Binder variants for a Notoacmeibacter DUF4174 protein

The target is the DUF4174 domain-containing protein from Notoacmeibacter.

Target sequence: MSLPATGAASARCRHMIRTALILAAGFFAFDNLLPQVSPAHGRPLSTLKWEKRPLLIFAPDAGQADRQWSILQQSSDGLKDRDMVVLTITDRVDVRHGPAPTDLSAAGLRAYYDVPQDRYESILIGKDGTRKALWRDPVEAVAIFRIVDAMPMRQREMIDD

Starting minibinder sequence: SAEELAELREEYQDAQQALEDPNIPPAERRAIRRAIRHYEEGTPGSLELAQREFRQIRAYFWD

In silico complex, binder last:
Amino acid sequence: MSLPATGAASARCRHMIRTALILAAGFFAFDNLLPQVSPAHGRPLSTLKWEKRPLLIFAPDAGQADRQWSILQQSSDGLKDRDMVVLTITDRVDVRHGPAPTDLSAAGLRAYYDVPQDRYESILIGKDGTRKALWRDPVEAVAIFRIVDAMPMRQREMIDD
Amino acid sequence: SAEELAELREEYQDAQQALEDPNIPPAERRAIRRAIRHYEEGTPGSLELAQREFRQIRAYFWD
Repeated sequence: MSLPATGAASARCRHMIRTALILAAGFFAFDNLLPQVSPAHGRPLSTLKWEKRPLLIFAPDAGQADRQWSILQQSSDGLKDRDMVVLTITDRVDVRHGPAPTDLSAAGLRAYYDVPQDRYESILIGKDGTRKALWRDPVEAVAIFRIVDAMPMRQREMIDD
Repeated sequence: SAEELAELREEYQDAQQALEDPNIPPAERRAIRRAIRHYEEGTPGSLELAQREFRQIRAYFWD
């Protein structure tokens, strides 16, 4: 048996990064009141799980975020048909398509997905809450749709149309 | 390891949540219930089996 571990990509998907920073504090780690296993937070976007497929567009600035959104906006019907939510994350979170999730913070999302402020990265999340694909350059909607359309839940949705 | 057990617990929680949907395919429901039973049994062998079963469920039935 191979551990899916995922949990969503737990430590190997970086949600343990905060622990590493604390360890640098040193020789009295026991004394630091380290919340080192303080599971910072559960998986973000939990209200979307099983309902929506988030696309998270992390960008260093609004211009890059807007560029990626302008590419996808032309396919808004395809986004809707696939139950997608599009978020751009700069120093704040903007909901570009789909229902607004609750309790979002840009810092929290960057920490969980391990995307520093100066990096451009788009991440596709499946309805099961796990990462399905990642891009470090602007991406066309058709490339995203190809990946979504291969997913087992999407295949069943298309049959049940 | 403790990390592996934490991840397996998350799979268990996801599987319990998926069962709340009455419309999942019957094969998916059966697979989930089997994996949950093995997780709840809790022996090292049953936990290894549950882990494999959760991965198969994710591959065959989920996004």

All structures and outcomes here come from a prediction model rather than from measurement, so real binding may differ.

The starting design is the first parent sequence. Its E11, in helix 1, grazes target T6, and its A59, in helix 3, grazes target P152. How does E11Y+A59I compare?

Result: The variant ranks far lower, and the model cannot place it reliably. The bulkier side chains may fit poorly at the edge of the interface, but their effects cannot be separated.

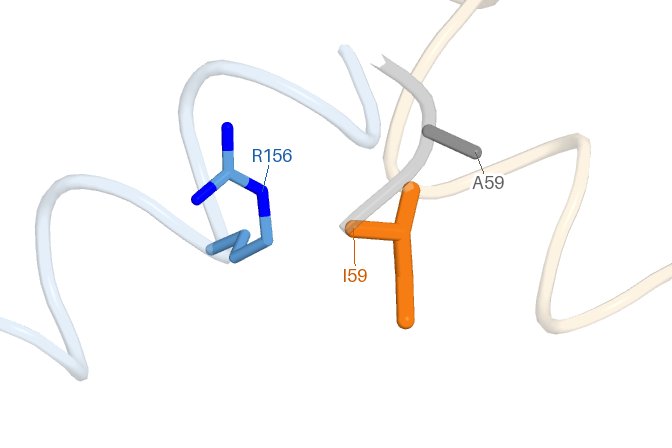
A59I near target R156, with the old side chain in gray, the new one in orange and the target in blue. Each close-up shows one of several predicted models, with close polar atoms joined by dashes; some don't hold up in repeat predictions, and the text doesn't count them.

Binder E28, in helix 2, forms a salt bridge with target R156. What does E28S do?

Result: It comes out far behind, with no dependable pose. Serine is short and neutral, so the likely cost is the lost charge pair with the arginine.

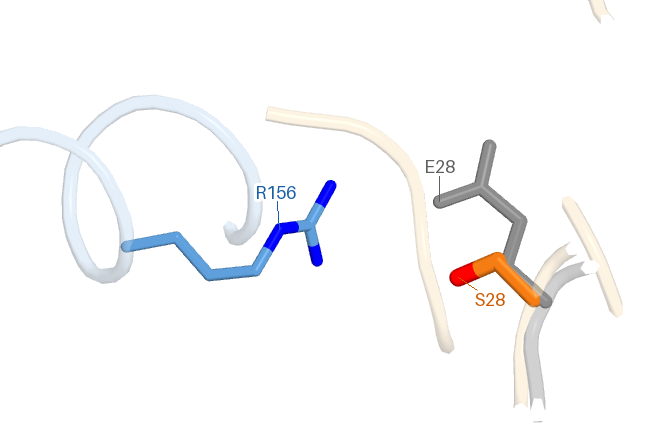
E28S laid onto the parent pose, with target R156.

Binder W62, in the C-terminal loop, rests against target W50 and D128. How does W62R fare?

Result: The ranking falls steeply, and the binder's placement is uncertain. Arginine could in principle pair with D128, but it probably cannot replace the broad aromatic surface that meets W50.

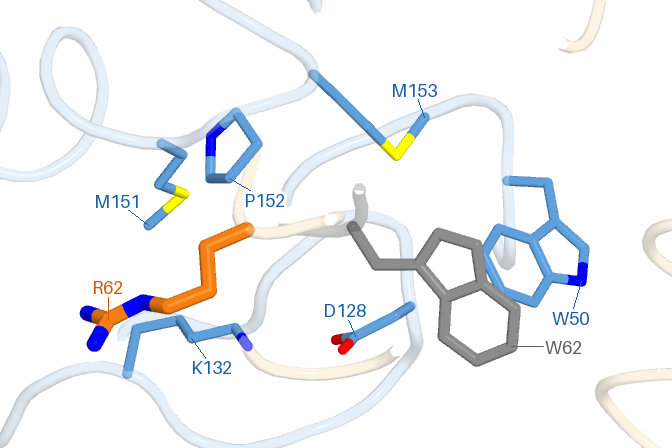
W62R overlaid on the parent pose, with target residues including W50 and D128.

Binder F61, in helix 3, makes a backbone hydrogen bond to target R156. What follows from F61E?

Result: This variant ranks far lower and has no clear pose. Glutamate offers the same backbone groups, so that bond alone does not explain the drop. The phenyl ring may help position the end of the binder.

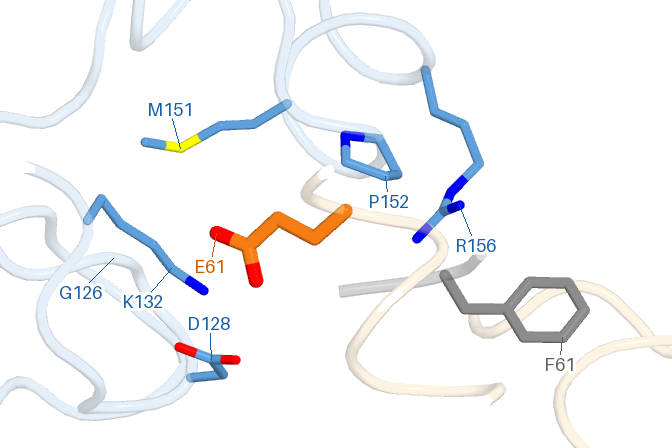
F61E on the parent pose, near target M151, P152 and R156.

Binder A50, also in helix 3, has no consistent contact with the target. Where does A50W rank?

Result: It ranks lower, without a reliable placement. The contacts offer no explanation, though so large a ring might disturb the binder's own helices.

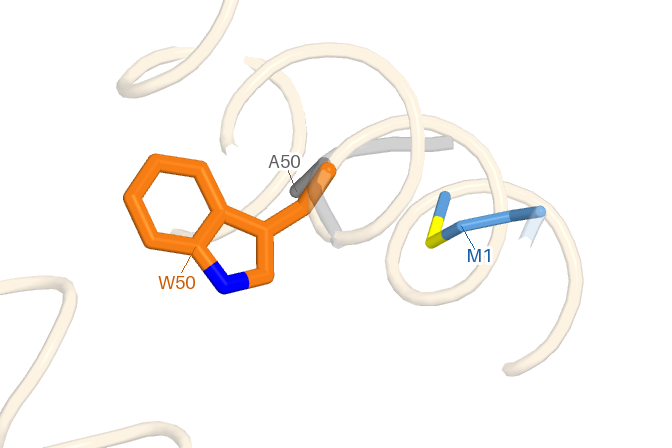
A50W superimposed on the parent pose, with target M1.

Binder A59 lies just within reach of target P152. What happens with A59W?

Result: The variant comes out behind, and its pose is unresolved. Aromatic rings often stack well against proline, but this site may lack room, which would also fit the variant containing A59I.

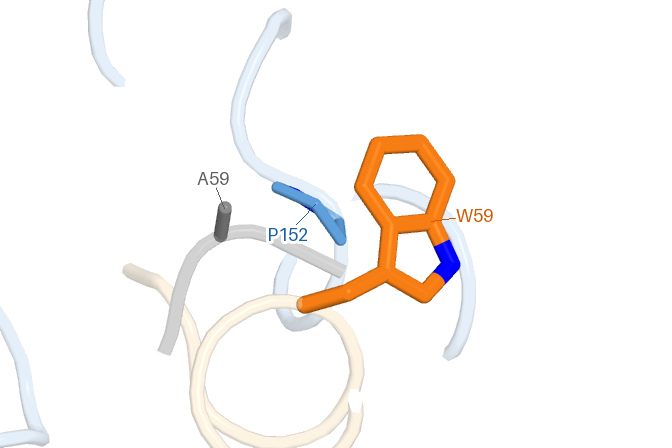
A59W beside target P152.

Binder D14, in helix 1, forms salt bridges with target R43 and K49. How does D14P compare with the parent sequence?

Result: It lands far behind, and the model settles on no trustworthy pose. Proline removes the negative charge and tends to break helices, and either effect could be responsible.

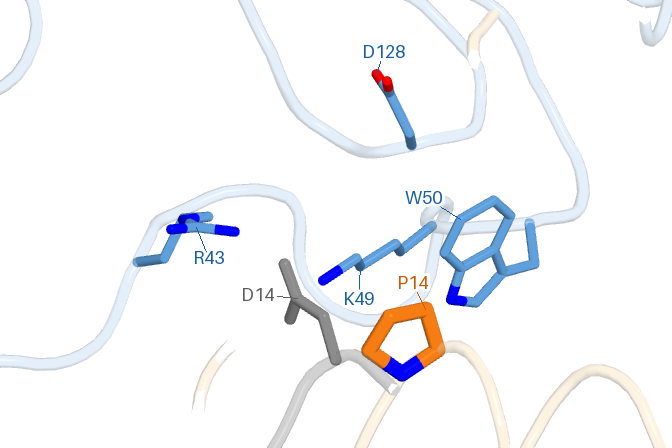
D14P with target R43, K49, W50 and D128.

The binder's terminal residue, D63, nestles among target R53, G126, K127, M151 and M153. It forms a salt bridge with R53, a hydrogen bond to the K127 backbone and a backbone hydrogen bond to target K132. What does D63W do?

Result: It ranks far lower, with its position on the target in doubt. A large, neutral ring probably suits neither the space nor the positive charge around this aspartate.

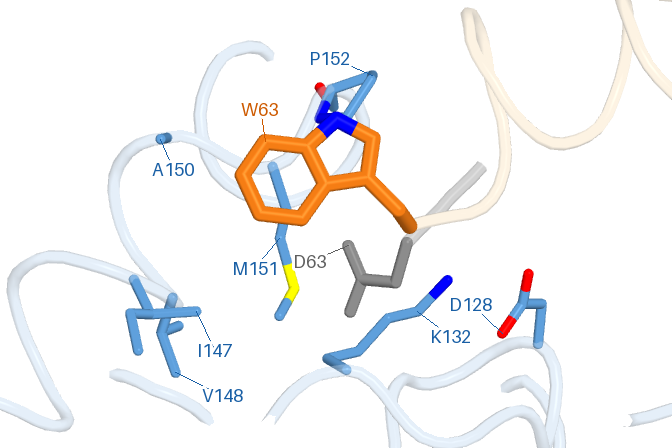
D63W laid onto the parent pose, near target D128, K132 and M151.

Binder F61 bonds through its backbone to target R156, while binder W62 leans on target W50 and D128. How does F61D+W62L fare?

Result: The pair comes out far behind and cannot be placed with confidence. Neither edit is isolated, but the outcome agrees with F61E and W62R in suggesting that these aromatic rings matter.

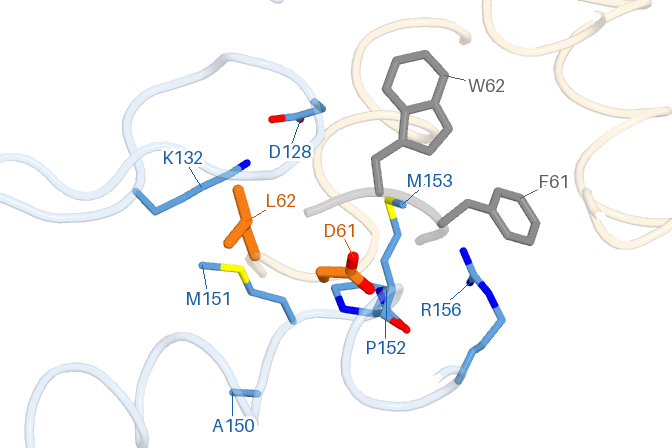
F61D+W62L on the parent pose, with target residues including D128, P152 and R156.

Binder E28 pairs its charge with target R156. What is the effect of E28L?

Result: The variant ranks lower. It adopts a different pose, in which L28 lies against target W50. That hydrophobic contact may explain why it loses less than E28S, though it apparently does not make up for the salt bridge.

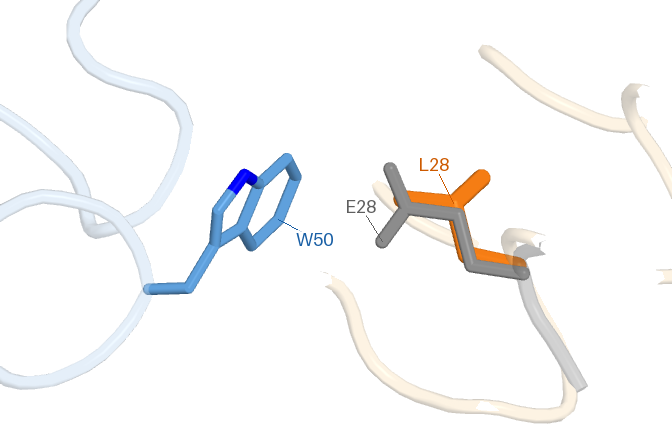
E28L and target W50, with the parent binder laid onto the new pose.

Binder D63 pairs with target R53 and hydrogen-bonds to target K127 and K132. Where does D63Y rank?

Result: Far lower, and with no convincing pose. Tyrosine can form hydrogen bonds, but like tryptophan it is bulky and uncharged, so the site seems to favor a compact acid.

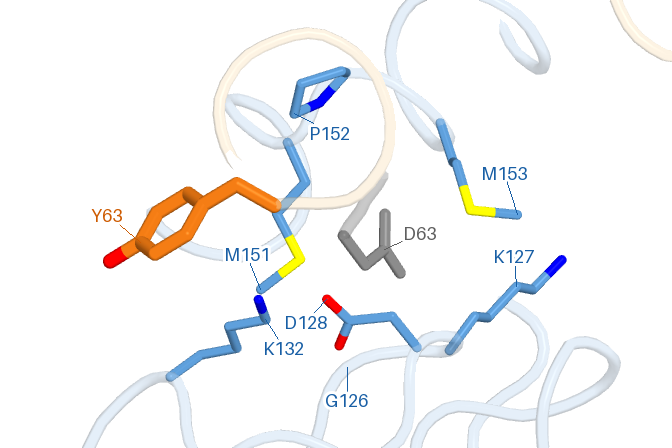
D63Y overlaid on the parent pose, near target G126, K127, K132 and M153.

Binder A18, in helix 1, sits against target W50, while binder R55, in helix 3, has no lasting target contact. What comes of A18I+R55F?

Result: The variant falls far behind, and its placement is unreliable. Branched isoleucine may crowd W50, although the swap of a charged residue for an aromatic one at position 55 could also be the cause.

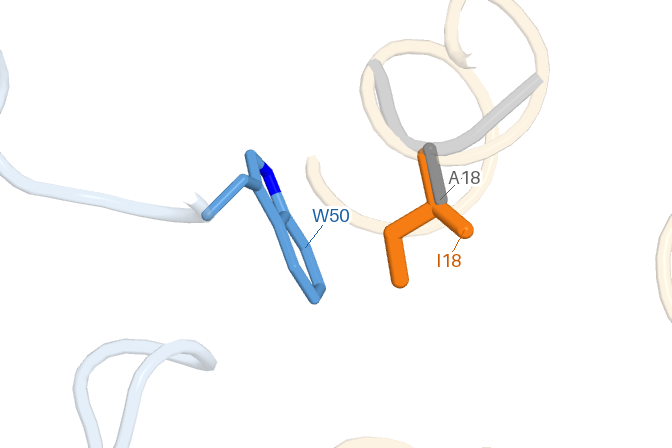
A18I superimposed on the parent pose, beside target W50.

Binder P25, in the loop before helix 2, rests on target R156. How does P25D compare?

Result: It ranks lower and yields no dependable pose. An acid might be expected to suit the arginine, but proline's nonpolar ring and its stiffening of the loop may count for more.

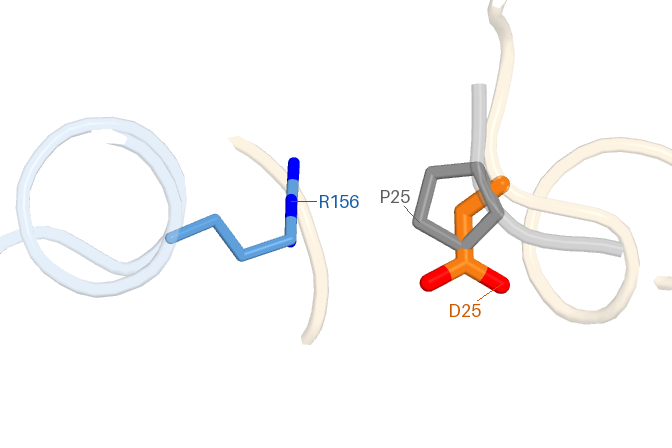
P25D on the parent pose, with target R156.

Binder D14 bridges the positive charges of target R43 and K49. What happens with D14S?

Result: The prediction puts it far behind, with an uncertain pose. Serine is gentler on a helix than proline, so the two outcomes together point to the lost negative charge.

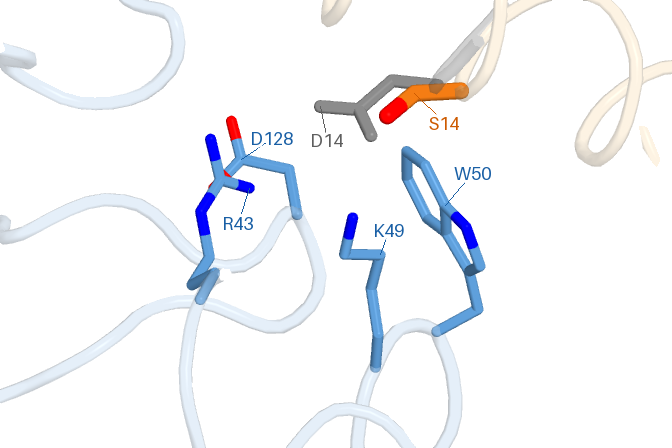
D14S laid onto the parent pose, with target R43, K49, W50 and D128.

Binder Q17, in helix 1, lies against target W50 and hydrogen-bonds to it. Binder Y60, in helix 3, brushes target P152 and R156. How does Q17E+Y60E fare?

Result: It comes out ahead and becomes the parent sequence. E17 keeps the interactions with W50 and adds a salt bridge to target K49, while E60 only brushes P152. The pose shifts, and binder D63 gains hydrogen bonds to the backbones of target M153 and R154, giving up its close packing with R53 and its bond to the K127 backbone. Glutamate adds charge while keeping glutamine's shape, a plausible reason for the gain, but neither edit is tested alone.

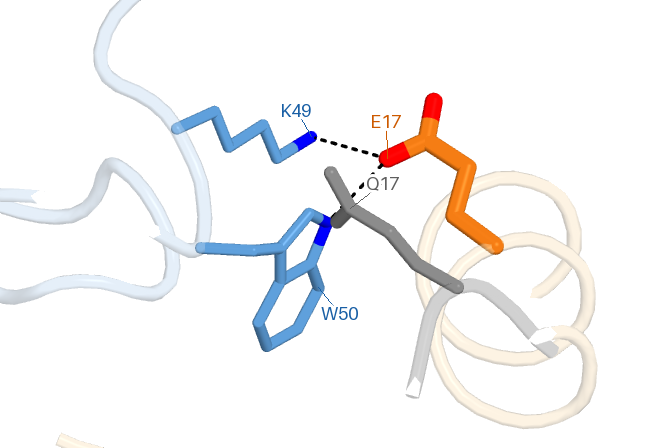
Q17E with target K49 and W50.

Binder E10, in helix 1, forms a salt bridge with target R43 in the starting design and touches it lightly in the current parent sequence. What does E10N do?

Result: It ranks higher and is carried forward with Q17E+Y60E. The pose shifts, and N10 has no consistent target contact, so the contacts do not explain the gain. The acid seems dispensable in this background.

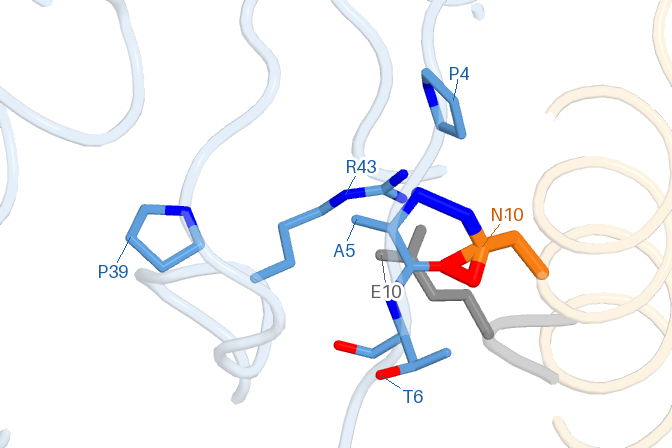
E10N with target residues including T6, P39 and R43.

Binder Q13, in helix 1, makes glancing contact with target A9. Where does Q13Y rank against the updated parent sequence?

Result: It ranks lower, so Q13 stays. The pose shifts, and Y13 finds no steady partner on the target. An exposed ring may be less suitable here than a polar side chain, but the cause is unclear.

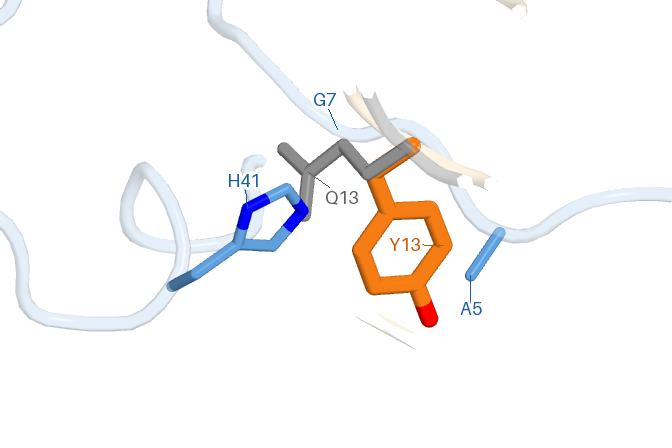
Q13Y with target A5, G7 and H41, the parent binder laid onto the new pose.

Binder D21, in the loop after helix 1, makes no regular contact with the target. What follows from D21L?

Result: The variant comes out ahead, and the edit is kept. L21 settles against target W50. As the pose shifts, binder D63 regains its packing with target R53 and loses its bond to the M153 backbone. Leucine probably helps by covering more of the tryptophan's nonpolar surface, which aspartate is ill suited to do.

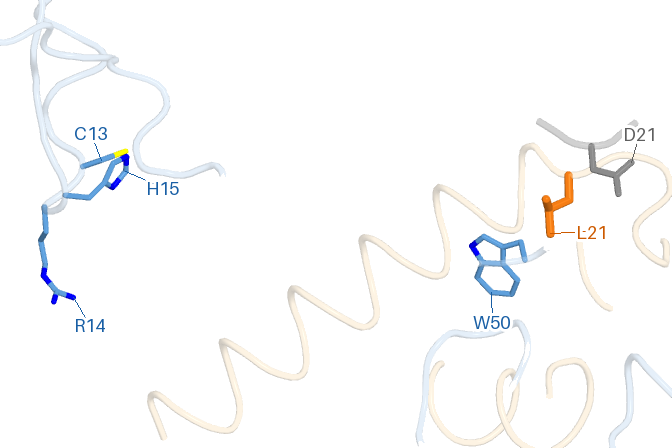
D21L with target C13, R14, H15 and W50.

The best design overall carries E10N+Q17E+D21L+Y60E. It ranks far higher than the start, and its interface is predicted with confidence.

Final sequence: SAEELAELRNEYQDAQEALELPNIPPAERRAIRRAIRHYEEGTPGSLELAQREFRQIRAEFWD

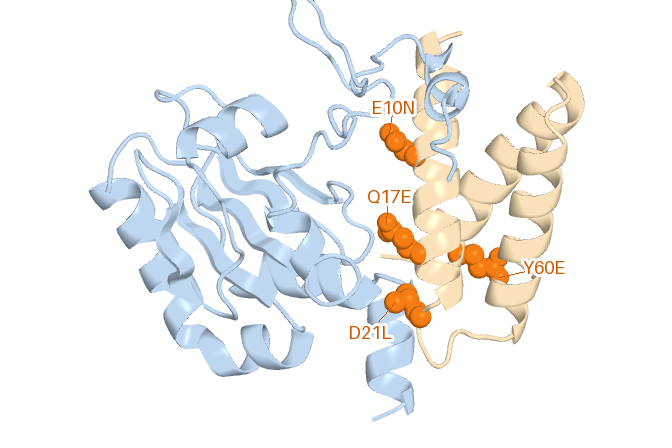
The final complex, with the target in pale blue, the binder in pale orange and the side chains that differ from the start as orange spheres.

The predictions favor a binder that surrounds target W50 with close-fitting side chains and meets the nearby positive charges with acids. Binder E17, A18, L21 and W62 gather around W50, with a nonpolar side chain preferred at 21, an aromatic one at 62 and possibly a small one at 18. Binder D14 and E17 pair with target K49, while binder E28 and P25 hold target R156. The terminal D63 supplies a compact acid for the site around target R53, K127 and K132, and the nearby binder F61 appears to need its ring. Binder R58 pairs with target D128, though no variant tests it.

The predictions disfavor removing the acids at binder positions 14, 28 and 63, replacing the rings at 61 and 62, or trading the loop proline at 25 for aspartate. They also disfavor large aromatic residues at 13, 50 and 59, where the binder has little or no contact with the target. Added hydrophobic surface comes out ahead where it reaches W50 and leaves the salt bridges in place.